An antibody Fv against an AraC/XylS-type helix-turn-helix protein

A tryptophan at the end of a helix is the most distinctive residue of this site, offering a broad aromatic face beside a phenylalanine and a tyrosine. The target is a bacterial HTH araC/xylS-type domain-containing protein, possibly one domain of it, and the binder is an antibody Fv. Every structure and effect described here is a prediction, and none rests on a binding measurement.

Target sequence: MQWLNGVRIRHAQQLLEATDEGVESISRRVGFASAANFREQFRRMSGVAPLSYRRTFREQWGAAGAAAF

Starting Fv: VH: EVQLVESGAEVKKPGSSVKVSCMASGGNFRKYGISWVRQAPGQGLEWMGGILTRVGTPNYAQKFQGRVTITADASTSTVYMELSSLRSEDTAVYYCARRSLVRNSGGVFLYMDVWGQGTTVTVSS VL: QSALTQPASLSGSPGQSITISCSGSSSDVGLLDSVSWYQQHPGKAPKLIIYDNTKRPSGVSDRLSGSKSGTTASLTISGLQAEDEADYYCSSRLRFINTVFGGGTKLTVL

Predicted starting complex, target first:
């Protein structure tokens, strides 16, 4: 189960980096039945909450569809 | 043309610390992620950590957490890596590498496209 | 522990093709992001040769090609030449700029 959650969280990270898709929608797309469990596992593996992950990425390199720097 | 220039070779005693610098020339310093990668003699590449130069947030490999500190100084376009409590197994070449972002229909990708020439750190009594 | 497994060494003759594998391990989730490959000649810094599984930076020979299927990535070098003798590393990203490298493959051209 931890292996599968790892696969799902890395997929979620890429969606957060590349798209504007909402966190709840991402959690379902990558295979989590519970948004609460998704947020817990995401923080364990990423060190930050999903929205904080996206915000940090965008501050450094810009939003999805925008030119990077 | 972007170049990364690292500080010179260091010889250190066990238990001490080393601070290696990596100065970026060319490009916009705030656009970089900078990683530190080391390579012990005869061994492979080992990612130590890195820093997002605009945000200023460092990230460290678990193995080095607590011993490594990475900082950035935008005024000199320089990133520093400090490794403390040195041991003989920390003898290695220490590289800095720029992470550049590529966006395409498949997603977002970050690669180490520009590398410093490396800083040799030797830890011996 | 290494998340990416590569053969420690491979050899080939001039003109042959060689394929270097890079496999994810079950304990480290494997190759979940796109794969990059780095070439390192003795005494030199690594050089990026493949990114996003298959793409070559400007100036990298079309004799070098990358592929990925499941948790295995491959680097193929066709028409081996003496300058291809080097160490090769696969790499994948975990988050932001956090990175894992394969153990490296020493390629010898005989």
């Amino acid at each position: 189960m931890q292996w599968l959650n790892g696969v799902r969280i890395r997929h979620a990270q890429q969606l957060l980096e590349a798209t504007d898709e909402g966190v709840e929608s991402i959690s379902r797309r990558v295979g989590f039945a519970s948004a609460a469990n998704f947020r817990e596992q995401f923080r364990r593996m990423s060190g930050v909450a999903p929205l904080s992950y996206r915000r940090t990425f965008r501050e450094q390199w810009g939003a999805a569809g925008a030119a990077a720097f | 043309e972007v170049q990364l220039v690292e500080s010179g070779a260091e010889v250190k005693k066990p238990g001490s610390s080393v601070k290696v610098s990596c100065m970026a020339s060319g490009g916009n310093f705030r656009k970089y992620g900078i990683s530190w990668v080391r390579q012990a003699p005869g061994q492979g590449l080992e990612w130590m950590g890195g820093i997002l130069t605009r945000v200023g947030t460092p990230n460290y490999a678990q193995k080095f957490q607590g011993r490594v500190t990475i900082t950035a100084d935008a005024s000199t376009s320089t990133v520093y890596m400090e490794l403390s409590s040195l041991r003989s197994e920390d003898t290695a070449v220490y590289y800095c590498a720029r992470r550049s972002l590529v966006r395409n229909s498949g997603g977002v990708f970050l690669y180490m496209d520009v590398w410093g020439q490396g800083t040799t750190v030797t830890v011996s009594s | 522990q290494s998340a990416l497994t590569q053969p420690a060494s491979l050899s080939g003759s001039p003109g042959q093709s060689i394929t270097i594998s890079c496999s994810g391990s079950s304990s480290d989730v494997g190759l979940l992001d796109s794969v990059s490959w780095y070439q390192q000649h003795p005494g030199k810094a690594p050089k990026l040769i493949i990114y996003d599984n298959t793409k070559r930076p400007s100036g990298v020979s079309d004799r070098l090609s990358g592929s990925k299927s499941g948790t295995t990535a491959s680097l193929t070098i066709s028409g081996l030449q003496a300058e291809d003798e080097a160490d090769y590393y696969c790499s994948s990203r975990l988050r932001f700029i956090n990175t894992v490298f394969g153990g490296g493959t020493k390629l010898t051209v005989l």

Numbering runs sequentially along each chain, and residues without a chain label belong to the target. At the start, the heavy-chain loops surround F57, Q60 and W61, with several backbone hydrogen bonds to the latter two. The light-chain loops reach Y53 and the helix bearing V7, Q14 and E17. Each mutant is compared with the parent, the best design so far.

Heavy-chain V55K + V108L ranks far worse than the starting design. In the parent, heavy-chain V55 lies against T56, E59 and Q60, while heavy-chain V108 fits among E17, A18 and F57. The mutant cannot be placed reliably on the target. Both new side chains are longer, so crowding at either position is plausible.

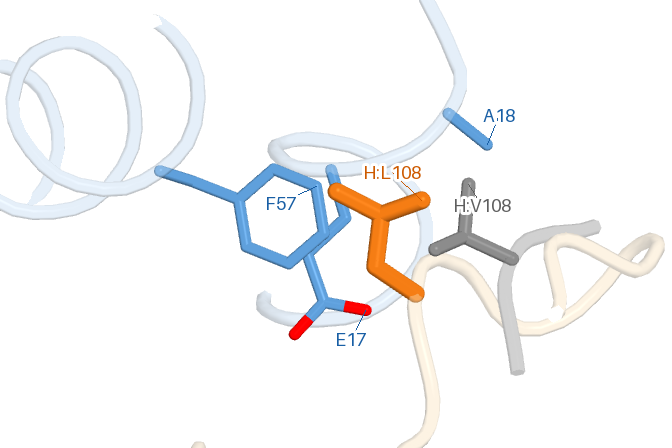
Heavy-chain V108L is overlaid on the parent's pose near E17, A18 and F57, with the old side chain gray, the new one orange and target residues blue. Each close-up shows one of several predicted models, with close polar atoms joined by dashes; the description keeps to bonds found in a majority of the models.

Heavy-chain G106A + light-chain R93I + L94W ranks worse, and its binding mode is uncertain. Heavy-chain G106 has no lasting contact, and light-chain L94 only grazes R10 and Q13. The clearest chemical loss is the salt bridge from light-chain R93 to E17, which isoleucine cannot make, although the bulky tryptophan may also contribute.

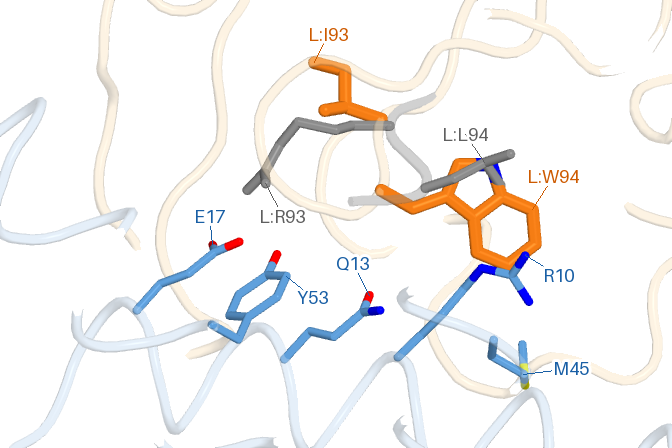
Light-chain R93I + L94W is overlaid on the parent's pose near R10, Q13 and E17.

With heavy-chain Y32S + R103M, predicted binding is much weaker. Heavy-chain R103 donates hydrogen bonds to the backbone of W61, G62 and A66, where the target's helix gives way to a loop. Methionine has no equivalent donor, and serine removes a ring that brushes Q60. Either loss could explain why no dependable pose emerges.

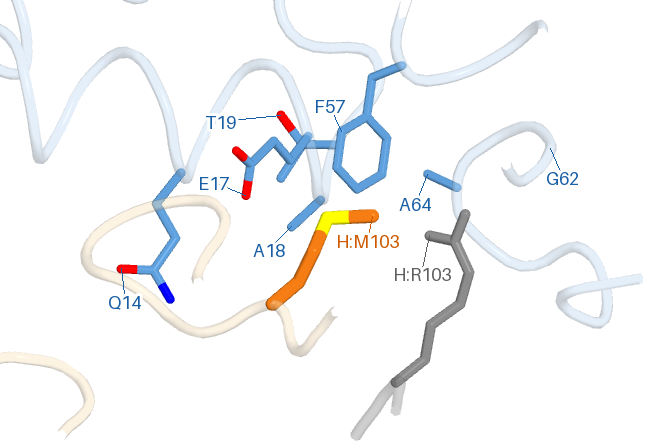
Heavy-chain R103M is overlaid on the parent's pose near F57, G62 and A64.

Heavy-chain Y32W + light-chain R95K + F96W is predicted to stabilize the complex, and becomes the parent. Light-chain K95 keeps the arginine's contacts with S46 and Y53, including a hydrogen bond to the S46 backbone. Light-chain W96 rests on Y53, T56 and F57 as the phenylalanine does, and heavy-chain W32 skims W61 as well as Q60. Larger rings may cover this aromatic surface more fully, but the contacts change too little to assign the gain.

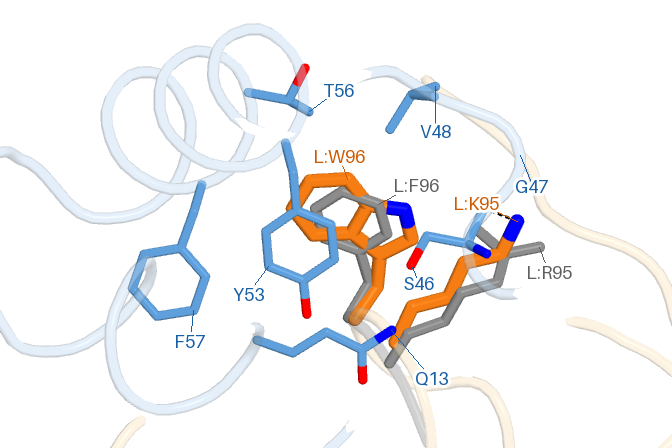
Light-chain F96W + R95K is shown with S46, Y53, T56 and F57.

Heavy-chain R30L + light-chain D33Y ranks better and is carried forward. Heavy-chain position 30 bonds to Q60 through the backbone, and leucine preserves that link. Light-chain D33 contacts only Q14, whereas the tyrosine keeps a hydrogen bond to Q14 and extends over R10 and H11. Light-chain W96 also gains a hydrogen bond to the Y53 backbone. The tyrosine's wider coverage is a reasonable explanation, though it is not tested alone.

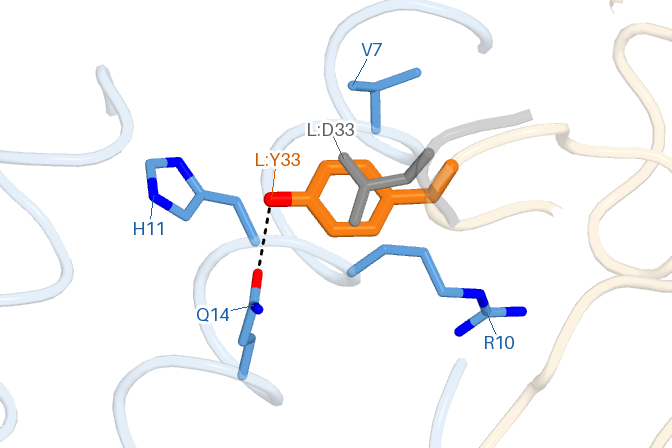
Light-chain D33Y is shown with V7, R10, H11 and Q14.

For light-chain S26G + L31F + R93L, predicted binding is far weaker. The first two positions have little or no contact before or after, but light-chain L93 gives up the bridge to E17. The pose shifts: light-chain K95 pairs with E17 instead, and light-chain V29 and L32 meet M45 and W3, respectively. Meanwhile heavy-chain T53 loses its backbone bond to Q60, and heavy-chain V55 slips off T56 and Q60. The new contacts apparently do not repay these losses.

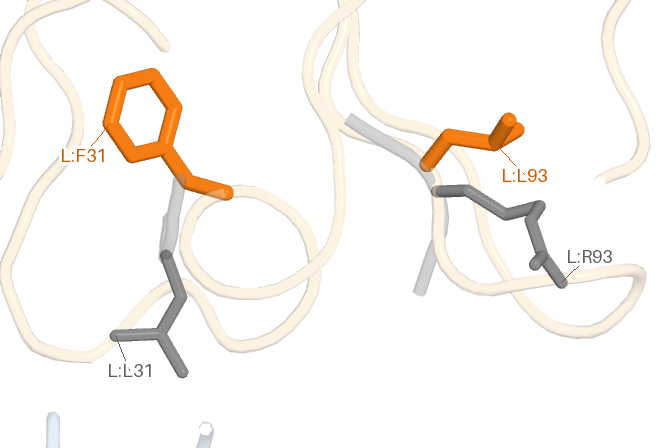
Light-chain R93L + L31F is shown with the parent overlaid on the mutant's pose and no target residue close enough to draw.

Heavy-chain V55A + F109L is expected to hurt binding. Alanine retains the backbone bond to Q60 and the contact with E59, but no longer rests against T56 and Q60. The leucine loses the phenylalanine's faint touch on Q14. Valine's branched side chain probably fills space along the helix that a methyl group leaves empty.

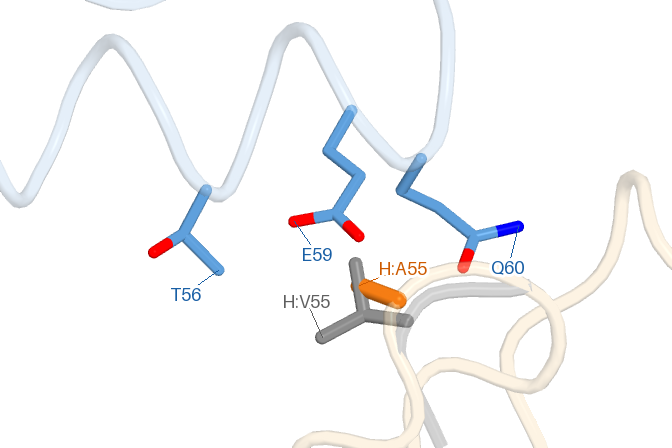
Heavy-chain V55A is shown with T56, E59 and Q60.

Heavy-chain R54N + light-chain I97L ranks far worse, with no trustworthy placement. Heavy-chain R54 lies along Q60 and bonds to it through the backbone, while light-chain I97 just reaches W61. Asparagine offers less surface and leucine moves a branch point, but these modest contacts do not readily explain so large an effect.

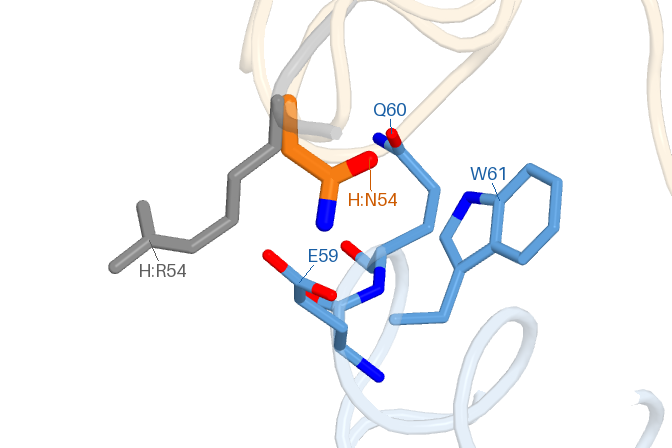
Heavy-chain R54N is overlaid on the parent's pose near E59, Q60 and W61.

Heavy-chain G33Y + light-chain Y33D + L94V is predicted to destabilize the complex severely, and the pose is unresolved. Restoring aspartate removes the ring that covers R10 and H11, yet earlier designs dock with that aspartate, so the other changes are suspect too. Heavy-chain G33 sits near W61, where a tyrosine may not fit, and valine could disturb the backbone bond from light-chain L94 to R10.

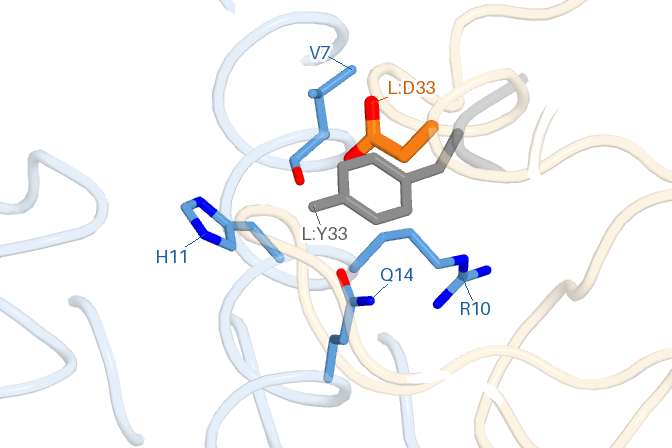
Light-chain Y33D is overlaid on the parent's pose near R10, H11 and Q14.

Heavy-chain L110E + light-chain D28N + I97E ranks far below the parent. Heavy-chain L110 leans on W61, light-chain I97 borders the same ring, and light-chain D28 grazes R10. No reliable pose is found, plausibly because the glutamates would have to shed water to sit beside a largely nonpolar indole.

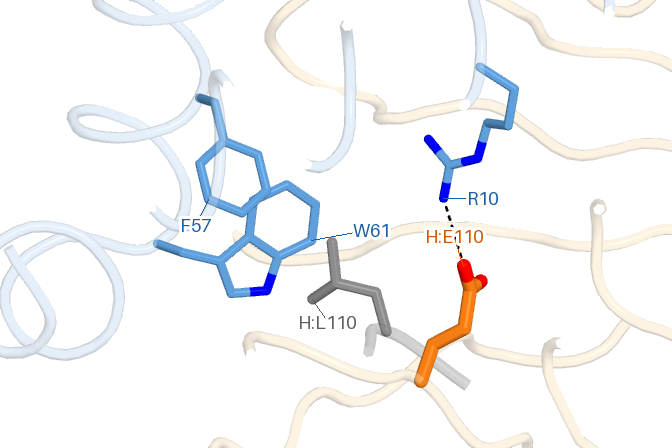
Heavy-chain L110E is shown with R10, F57 and W61.

With heavy-chain V55E + R103G, predicted binding is much weaker and the arrangement of the complex is unclear. Glutamate replaces a compact contact on T56, E59 and Q60 with a negative charge that E59 may repel. Heavy-chain R103 only brushes A63, A67 and F69 in this parent, but glycine removes that reach and could loosen the loop.

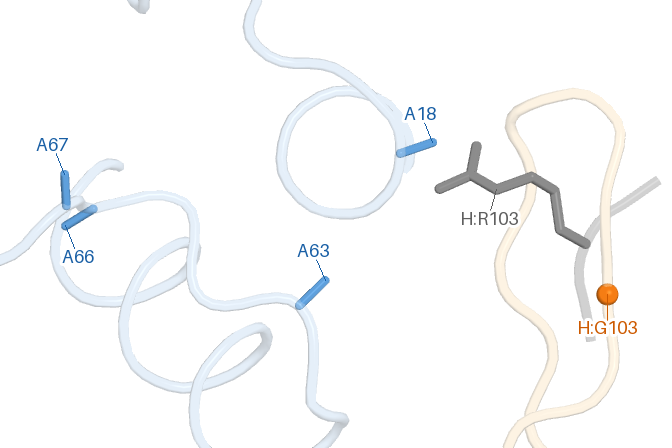
Heavy-chain R103G is shown with A18, A63, A66 and A67.

Heavy-chain N104R + light-chain I97Q is expected to hurt greatly, leaving no well-defined pose. The original residues make only glancing contacts, with F69 and W61 respectively. Glutamine again brings a polar group to the edge of W61, but the contacts do not account for the size of the loss.

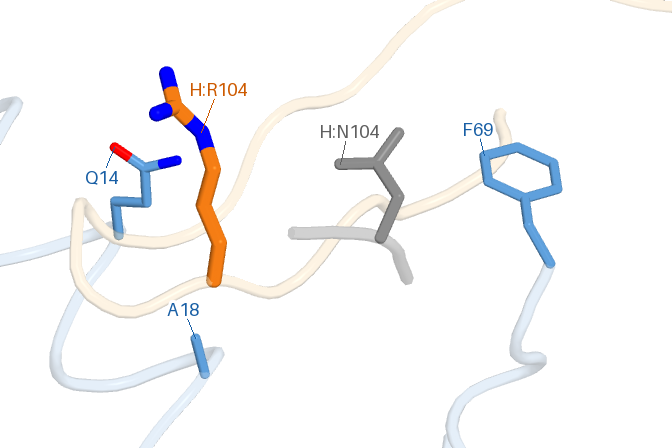
Heavy-chain N104R is overlaid on the parent's pose near Q14, A18 and F69.

Heavy-chain L52I + light-chain Y33W ranks far worse, and its position on the target is doubtful. Heavy-chain L52 nestles against Q60 and W61, and isoleucine's branch nearer the backbone may spoil that fit. Tryptophan enlarges the ring beside R10 and H11 and lacks the tyrosine hydroxyl, which could cost the hydrogen bond to Q14. Similar chemistry need not mean a suitable shape.

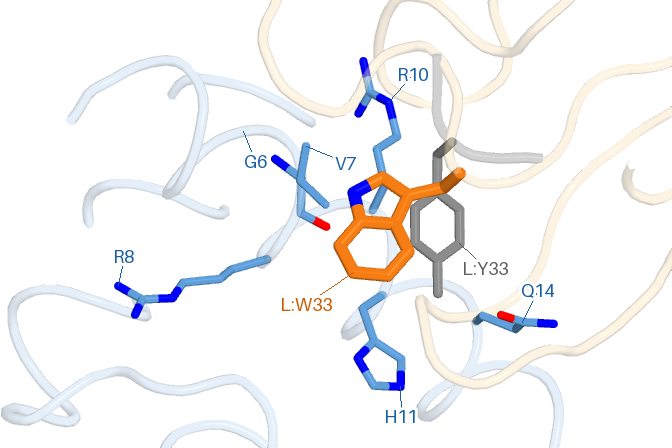
Light-chain Y33W is overlaid on the parent's pose near R10, H11 and Q14.

Heavy-chain N104D + light-chain L94E is predicted to destabilize the complex greatly. The light touch of heavy-chain N104 on F69 disappears, as does the backbone bond from light-chain L94 to R10. Neither acid finds a steady partner, so the positive charge of R10 is apparently not enough to recruit a nearby glutamate.

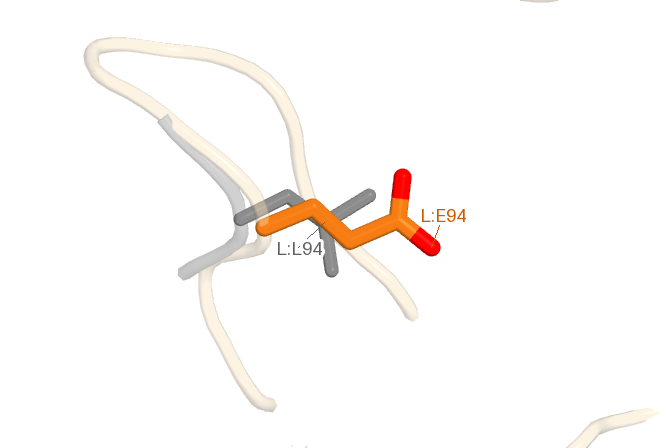
Light-chain L94E is shown with the parent overlaid on the mutant's pose and no target residue close enough to draw.

Light-chain D28F + S92I strengthens predicted binding and becomes the parent. The phenylalanine skims W3 where the aspartate skims R10, and light-chain position 92 has no steady contact in either form. Elsewhere, heavy-chain R103 bonds to the A63 backbone and heavy-chain L110 regains F57. Against this, light-chain R93 approaches the like-charged R10, light-chain K95 loses its bond to the S46 backbone, and light-chain W96 loses V48 and one of its hydrogen bonds with Y53. The benefit may be indirect, arising from how the loops settle.

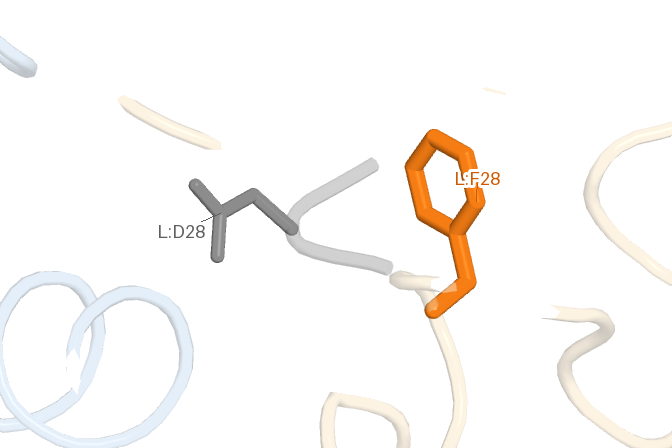
Light-chain D28F is shown with the parent overlaid on the mutant's pose and no target residue close enough to draw.

Heavy-chain V55N + L110Y + light-chain V29Y ranks far worse and cannot be positioned with confidence. Asparagine puts a polar amide where valine meets T56, E59 and Q60, and tyrosine may overfill the space heavy-chain L110 occupies against F57 and W61. Light-chain V29 has no stable contact in this parent, so its part is unclear.

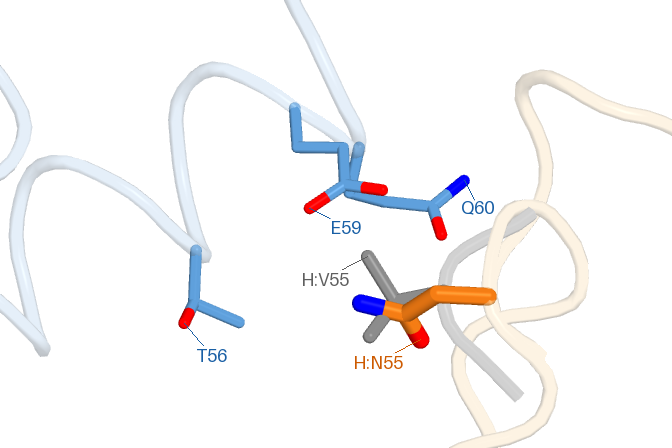
Heavy-chain V55N is overlaid on the parent's pose near T56, E59 and Q60.

For heavy-chain L30I + light-chain G30S + R93F, predicted binding is far weaker and the pose is uncertain. Isoleucine could in principle keep the backbone bond to Q60, and light-chain G30 only grazes V7. Phenylalanine removes the like charge near R10 but also the salt bridge to E17, and the result suggests that the bridge matters more.

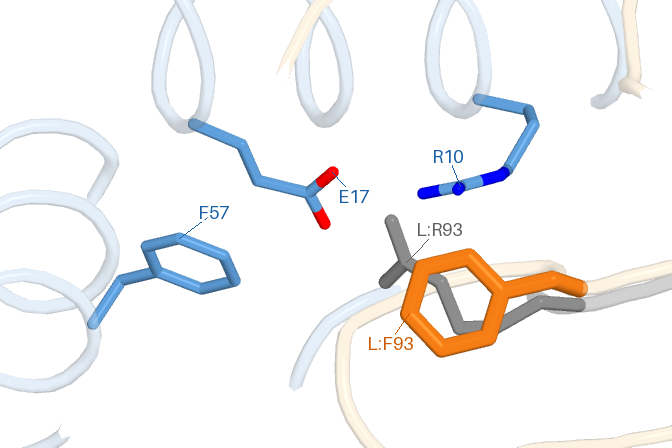
Light-chain R93F is overlaid on the parent's pose near R10, E17 and F57.

Heavy-chain L110M + light-chain Y33S + R93Y is expected to hurt badly, and no settled binding mode appears. Methionine puts a more flexible side chain against F57 and W61, serine removes the ring now resting on Q14, and tyrosine cannot pair ionically with E17. All are plausible costs, and this mutant cannot separate them.

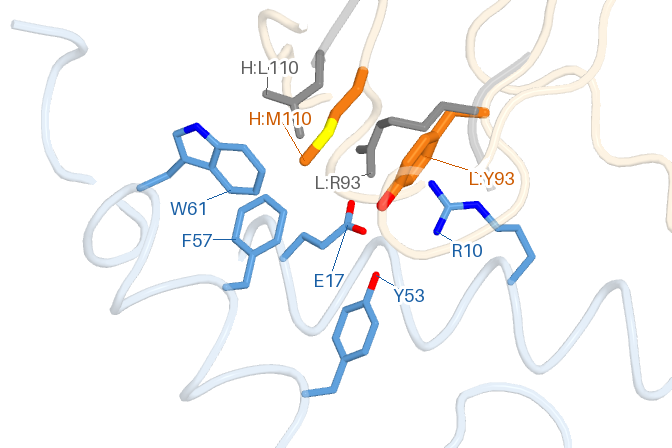
Light-chain R93Y + heavy-chain L110M is overlaid on the parent's pose near R10, E17, F57 and W61.

The best design overall combines heavy-chain R30L + Y32W with light-chain D28F + D33Y + S92I + R95K + F96W. It ranks far better than the start, and its interface is predicted with confidence.

Final Fv: VH: EVQLVESGAEVKKPGSSVKVSCMASGGNFLKWGISWVRQAPGQGLEWMGGILTRVGTPNYAQKFQGRVTITADASTSTVYMELSSLRSEDTAVYYCARRSLVRNSGGVFLYMDVWGQGTTVTVSS VL: QSALTQPASLSGSPGQSITISCSGSSSFVGLLYSVSWYQQHPGKAPKLIIYDNTKRPSGVSDRLSGSKSGTTASLTISGLQAEDEADYYCSIRLKWINTVFGGGTKLTVL

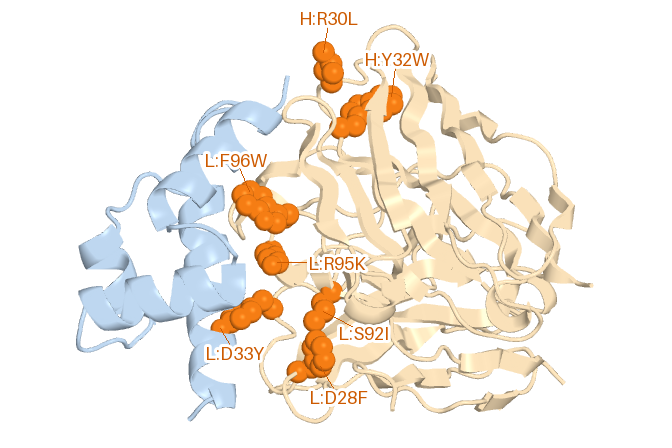
The final complex is shown with the target pale blue, the binder pale orange and side chains that differ from the start as orange spheres.

The predictions favor a close nonpolar fit around F57 and W61, supplied by heavy-chain L52, L101, V108 and L110 and light-chain I97, with light-chain W96 spanning Y53, T56 and F57. They favor a compact valine at heavy-chain position 55, where mutants carrying lysine, alanine, glutamate or asparagine all rank worse. Backbone bonds to Q60 persist from heavy-chain positions 30 and 53 to 55, so loop shape probably matters as much as side-chain identity there.

Around this core, the predictions favor arginine at light-chain position 93 to pair with E17, tyrosine at light-chain position 33 against Q14, lysine at light-chain position 95 beside S46 and Y53, and arginine at heavy-chain position 103 to reach the target's backbone beyond W61. Because the changes always come in groups, each preference is an inference. The features to avoid appear to be polar or charged groups beside W61, acids without a partner, reshaping of the snug aliphatic contacts, and a neutral residue in place of the arginine facing E17.